The starting design was a 75-residue minibinder that lay along the edge of a β-sheet in its target, an NAD(P)H-dependent oxidoreductase from Streptomyces. Nothing was measured in the lab: all structures were computed, and each effect was judged from a model's rating of the interface.

Target sequence: MLGSAREGGVTESLARRAAEGLPAGAECSWHQLSGLRFSGESASGAEGDEEACLKATLEHSDIVIVSPLYWYSVSAQTKLYLDHWATWMMRPDLRFRDRMRGKTLWAVSTFARGGAQDAEPLVGMLQRTARYLDMTWGGALLHRARSNGHLADPDARLHAESFFAAAPESP

Starting design: MKLKEAIEEAKEIHEEYKKKGDAAMIDIDFEEDENGEKRVGLSAYYFINPKSPEKIRKAFEELLEELEKIEKEES

Backbone model:
Amino acid sequence: MLGSAREGGVTESLARRAAEGLPAGAECSWHQLSGLRFSGESASGAEGDEEACLKATLEHSDIVIVSPLYWYSVSAQTKLYLDHWATWMMRPDLRFRDRMRGKTLWAVSTFARGGAQDAEPLVGMLQRTARYLDMTWGGALLHRARSNGHLADPDARLHAESFFAAAPESP
Amino acid sequence: MKLKEAIEEAKEIHEEYKKKGDAAMIDIDFEEDENGEKRVGLSAYYFINPKSPEKIRKAFEELLEELEKIEKEES
């Protein structure tokens, strides 16, 4: 799930680089959360956006939260998506809690200033969310901007492809 | 910042995350400021609970060795 307000951002680029390490049979679907409407009781098109996110959430074994670090946490749009997990838990027909059990939750985030400790609330919130639903916490990939204030291009000697991969013998 | 300072910061990052059971990596860009002085831009990547931390750590150590060779040749 991509929680950036902007397509093609640095956080999305980092997540896509990490996904290159997935095994050849892995199926990824990318869902941009910016611009989606989740207030889904009206007959408007917002029901379609919410239904697509719900379907993707339930149909995948792994959920990756991709969001810049905004005020030590995920973006507002990402938080709105996560808040809908509570709404979906209240619908007995979905069996949301049962279907989330055993899935793995991961995070990818970027920040311009400070240290990795500033992301601890983001990580802690997601870890607690995973624990509550009997999910596995997979881990986080965090990127700090360059020391001179420039955002680094994530394509160099990053080795992000090793983030999701199990430790096989192959490089 | 100067290359020597970046190497020192990179080593601290590597050891900190290794102690935690995590991993880190850096990227370095070589630059020149408005006064013609050589500088580097340092960015960092932190891998919390990674699946393959030893691969990342080995790559970081190899990068540090390369940077130390460059710094030594410039001194």

The binder's second strand paired with the target, with backbone hydrogen bonds from Ala44, Tyr46 and Ile48 to target Arg144, Leu142 and Ala140. Its aromatic side chains covered nonpolar surface, while Glu9 formed a salt bridge with target Arg144, and Asp29 and Glu31 with target Arg146. Below, Leu14 and all residues numbered above 100 are the target's, and the rest are the binder's. Each mutant was compared with its parent, the best design up to that point.

The first mutant combined Glu9Asp in the first helix, Glu31His in the first strand and Tyr45Leu in the second. The glutamates had paired with target Arg144 and Arg146, and Tyr45 had rested against Leu14, His143 and Leu158. The predicted effect was negative, and the model could not place the binder reliably. A shorter acid, a lost charge or a missing ring could each have contributed.

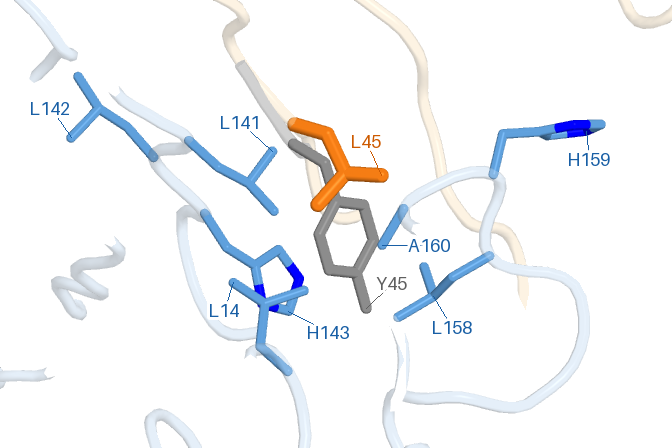
Tyr45Leu near target Leu14, His143 and Leu158, with the old side chain gray, the new one orange and target residues blue. In every panel, a dashed line is a polar contact in that particular model; only those that persist from model to model count as bonds in the text.

Asp29Tyr, Gly41Asp and Ser52Asn came next. In the strands, Asp29 had bridged to target Arg146 and Gly41 had only grazed the loop from Arg146 to Asn148, while Ser52, in a binder loop, had hydrogen-bonded to the backbone of Ala167. The modelled interface improved, and this mutant became the parent. Tyr29 lay against Arg146 and Asp153, and Asp41 formed a salt bridge with Arg146 and hydrogen bonds with Ser147. Asn52 merely brushed Pro168. Elsewhere, Tyr17 now touched Ala116. A better grip on the arginine's loop was a plausible cause, though no mutation was tested alone.

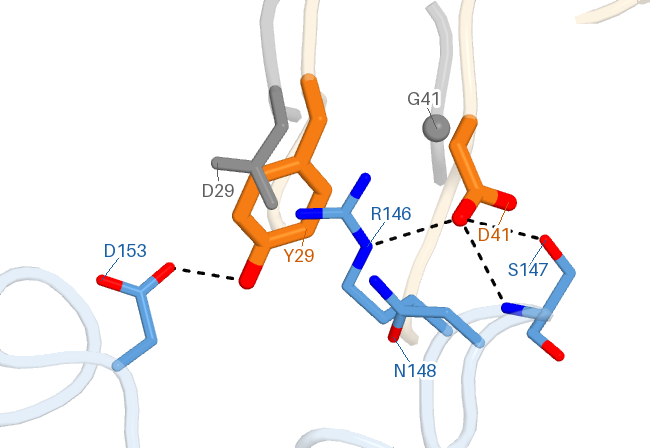
Gly41Asp and Asp29Tyr with target Arg146, Ser147, Asn148 and Asp153.

Leu42Met altered a second-strand residue that made only glancing contact with target Arg144 through Ser147. It was predicted to be deleterious. Met42 hardly reached Arg146, and Tyr29, Glu31 and Asp41 each lost a contact with that arginine. Leucine may have helped indirectly, by holding its neighbours in position.

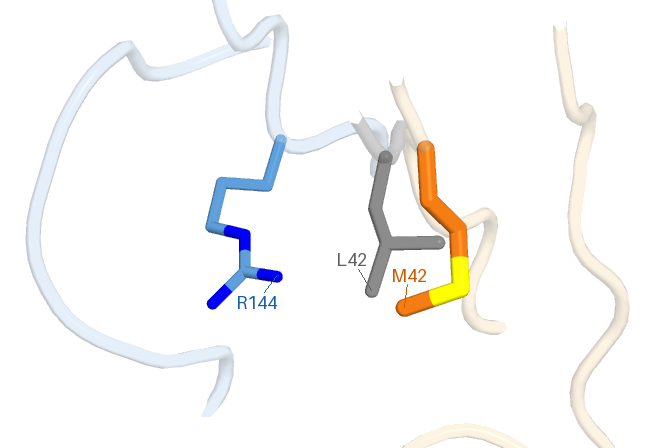
Leu42Met beside target Arg144.

Another mutant carried Leu42Tyr, Phe47Met and Asn49Trp. Leu42 had been at the margin of the interface, Phe47 had nestled against target Leu141, His159 and Phe163, and Asn49, just past the strand, had hydrogen-bonded to the backbone of Trp137. The modelled interface deteriorated sharply, leaving no dependable binding mode. Added bulk or the loss of the Phe47 ring might have disturbed the strand pairing.

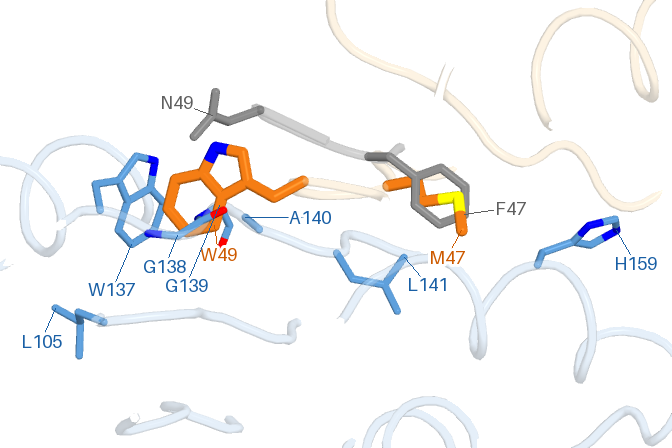
Phe47Met and Asn49Trp, laid onto the parent's pose, near target Trp137, Leu141 and His159.

Met25Leu changed a first-strand residue that leaned on target His159. Here the predicted effect was negative. Leu25 still touched His159, while the distant Asp41 lost its close packing with Arg146. The local contacts offered no clear explanation.

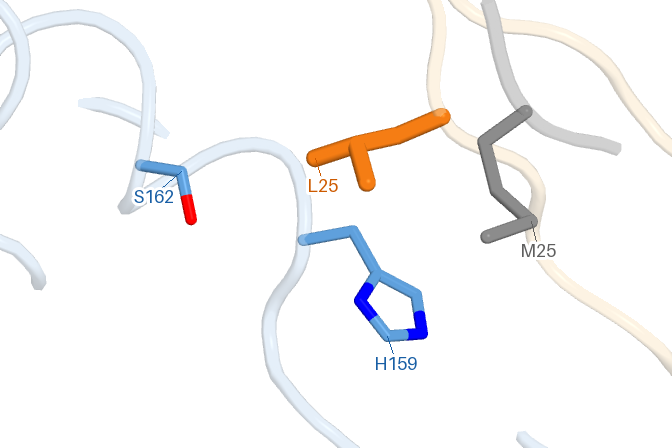
Met25Leu next to target His159 and Ser162.

Tyr29His exchanged the ring lying against target Arg146 and Asp153 for a smaller, more polar one. The mutation was predicted to be strongly deleterious, and the binder's placement became uncertain. Histidine may have covered the arginine less well, but that could hardly be the whole story, since the starting design had docked with aspartate here.

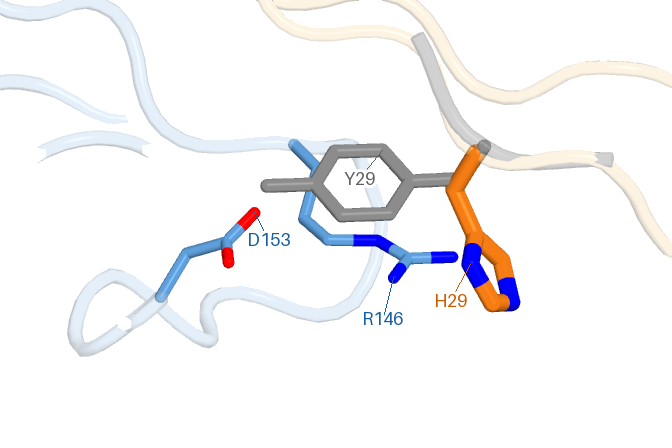
Tyr29His, laid onto the parent's pose, with target Arg146 and Asp153.

Tyr17Ala removed a first-helix ring that had touched target Ala116. The modelled interface improved greatly, and this mutant became the parent. Ala17 made no lasting contact with the target, but nearby Lys20 gained a salt bridge with Glu120. The tyrosine had probably held the two helices apart, suggesting that a contact can cost more than it provides.

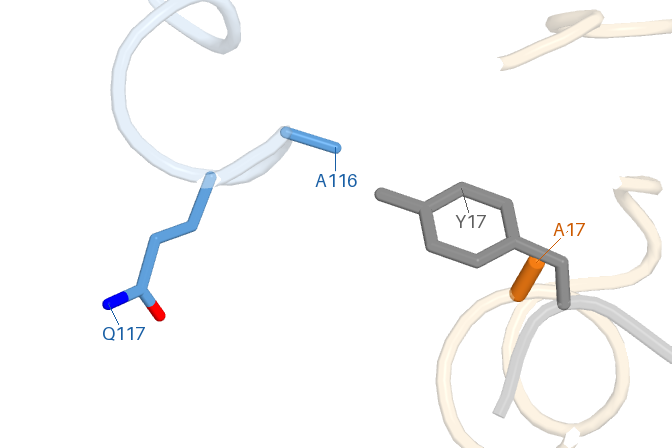
Tyr17Ala facing target Ala116 and Gln117.

Glu9Lys, Tyr45Asn and Asn49Glu were then made together. Glu9 had paired with target Arg144, Tyr45 had lain among His143, Ala156 and His159 with hydrogen bonds to the first two, and Asn49 had held Trp137. The predicted effect was strongly negative. Lys9 put a positive charge beside Arg144, Asn45 kept a hydrogen bond to His143 but lost Ala156, and Glu49 bonded to Gln127 instead of Trp137. Ser43 also lost hold of His143 and Ala145. Repulsion and poorer packing were both plausible causes.

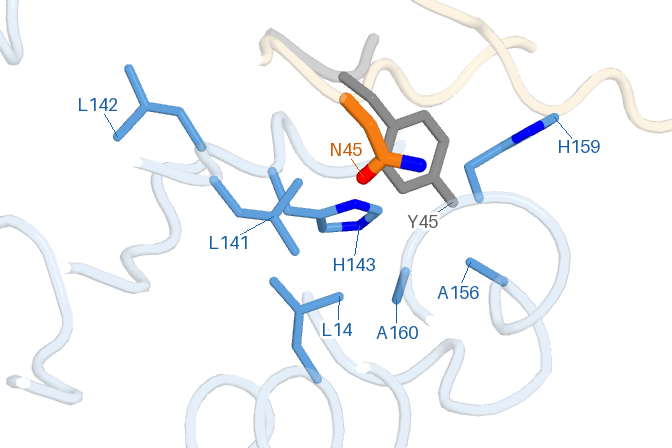
Tyr45Asn among target Leu141, His143, Ala156 and His159.

Asp41Trp replaced the second-strand acid that bridged to target Arg146 and hydrogen-bonded to Ser147. The modelled interface deteriorated. Trp41 rested on Ser147 and Asn148 but made neither the salt bridge nor the hydrogen bonds, so this polar loop seemed to favor matched polar groups over bulk.

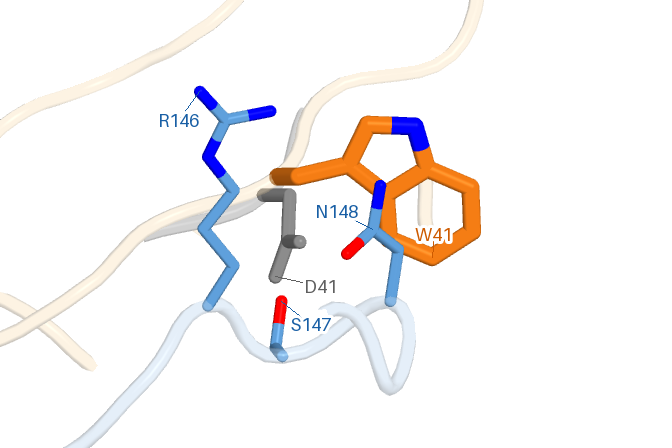
Asp41Trp with target Arg146, Ser147 and Asn148.

Tyr29Val, Leu42Ile and Tyr46Val put β-branched residues into both strands. Tyr29 had contacted target Arg146 and hydrogen-bonded to Asp153, Leu42 had skimmed the surface, and Tyr46 had covered Phe111, Ala116 and Leu142. The combination was predicted to be highly deleterious. Val29 lost Asp153, Ile42 remained peripheral, and Val46 kept its backbone pairing but packed only against Ala116. The valines probably lacked the reach of the rings.

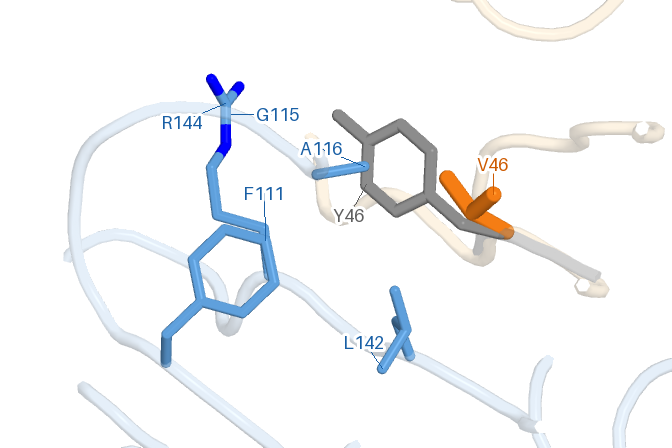
Tyr46Val beside target Phe111, Ala116 and Leu142.

Asp41Glu, Leu42Lys and Tyr46Phe all fell in the second strand. Asp41 had engaged target Arg146 and Ser147, Leu42 had lain near Arg144, and Tyr46 had sat on the Phe111 patch. The modelled interface deteriorated markedly. Phe46 preserved the tyrosine's contacts, whereas Glu41 kept the salt bridge but lost the bonds to Ser147. Lys42 brought a like charge near Arg144, whose bridge with Glu9 disappeared. This pointed toward positions 41 and 42 without isolating either.

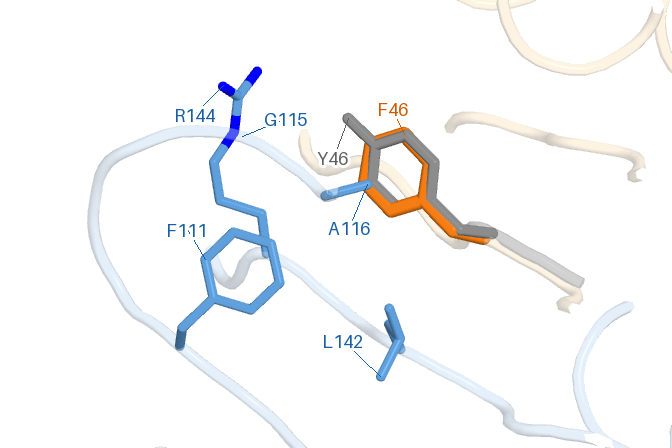
Tyr46Phe with target Phe111, Leu142 and Arg144.

Phe47Leu, Ile48Phe and Lys51Tyr changed the end of the second strand and the following loop. Phe47 had contacted target Leu141 and Phe163, Ile48 had lain on Ala140 and Leu142, and Lys51 had touched Ala166. Their predicted effect was strongly negative, and no trustworthy complex emerged. Shrinking one nonpolar side chain while enlarging its neighbour may have spoiled a close fit.

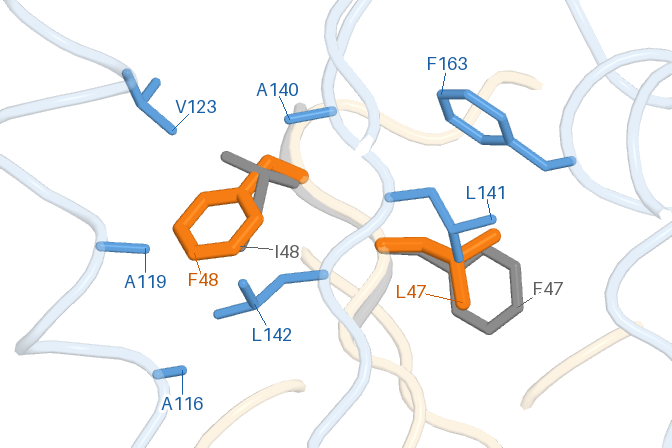
Ile48Phe and Phe47Leu near target Ala140, Leu141, Leu142 and Phe163.

Glu31Arg reversed the charge of a first-strand residue paired with target Arg146. This was predicted to be deleterious. Arg31 found no steady partner, and Asp41 lost its hydrogen bond to the Ser147 backbone. The likely cost was the missing salt bridge, which histidine would also have been unable to supply in the first mutant.

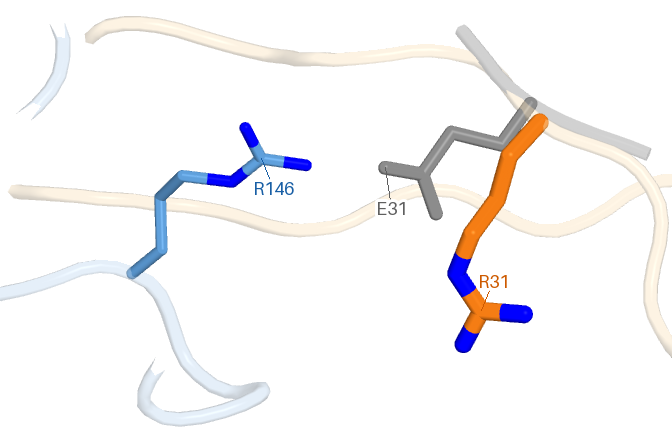
Glu31Arg beside target Arg146.

Tyr46Ser took away the second-strand ring covering target Phe111, Ala116 and Leu142. The modelled interface deteriorated. Ser46 retained its backbone pairing and some contact with Leu142 but reached neither Phe111 nor Ala116. Since valine had also fallen short and phenylalanine had kept these contacts, the patch appeared to need a ring to cover it.

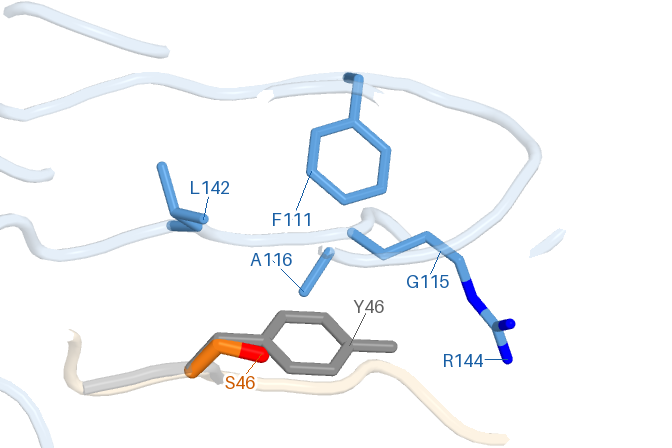
Tyr46Ser with target Phe111, Ala116 and Leu142.

Ile26Gln, Ala44Asp and Lys51Met were tried as a set. Ile26, in the first strand, had scarcely met target His159, Ala44 had paired with the backbone of Arg144, and Lys51 had touched Ala166. The predicted effect was severely negative, with no reliable placement of the binder. Aspartate suits β-strands poorly and may have upset the pairing, though the other mutations could also have been responsible.

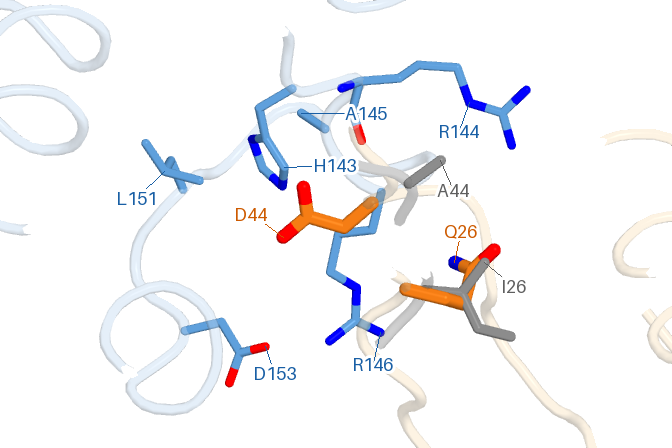
Ala44Asp and Ile26Gln, laid onto the parent's pose, near target His143, Arg144 and Arg146.

The best design overall was the Tyr17Ala mutant, which also carried Asp29Tyr, Gly41Asp and Ser52Asn. Its interface was confidently modelled and was predicted to be far better than the starting one.

Final design: MKLKEAIEEAKEIHEEAKKKGDAAMIDIYFEEDENGEKRVDLSAYYFINPKNPEKIRKAFEELLEELEKIEKEES

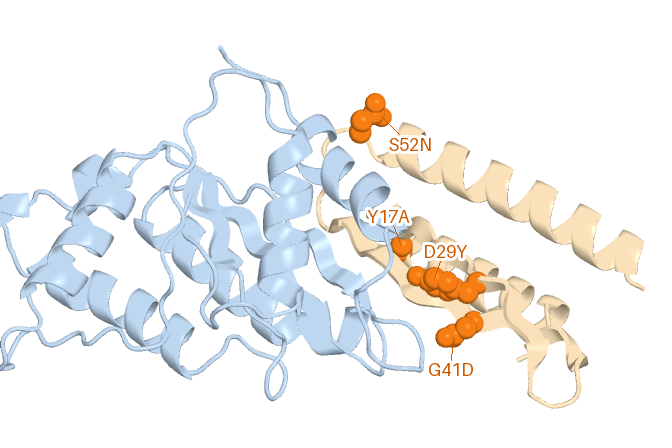
The final complex, with the target pale blue, the binder pale orange and the side chains that differ from the start as orange spheres.

For this target, the predictions favored a binder strand paired with Ala140, Leu142 and Arg144 through positions 48, 46 and 44. That strand was best equipped with an aromatic ring at 46 to cover target Phe111, Ala116 and Leu142. Tyr45, Phe47 and Ile48 supplied further packing, although they were changed only in combinations. Around target Arg146, the predictions favored glutamate at 31, aspartate at 41 and tyrosine at 29, with leucine at 42 in apparent support. Methionine was preferred to leucine at 25. On the binder's helix, a small residue at 17 was favored, accompanied by a salt bridge from Lys20 to target Glu120, while Glu9 paired with Arg144. The predictions argued against bulk at 17 or 41, positive charge near the target's Arg144 and Arg146, and smaller replacements for the interface rings at 29 and 46.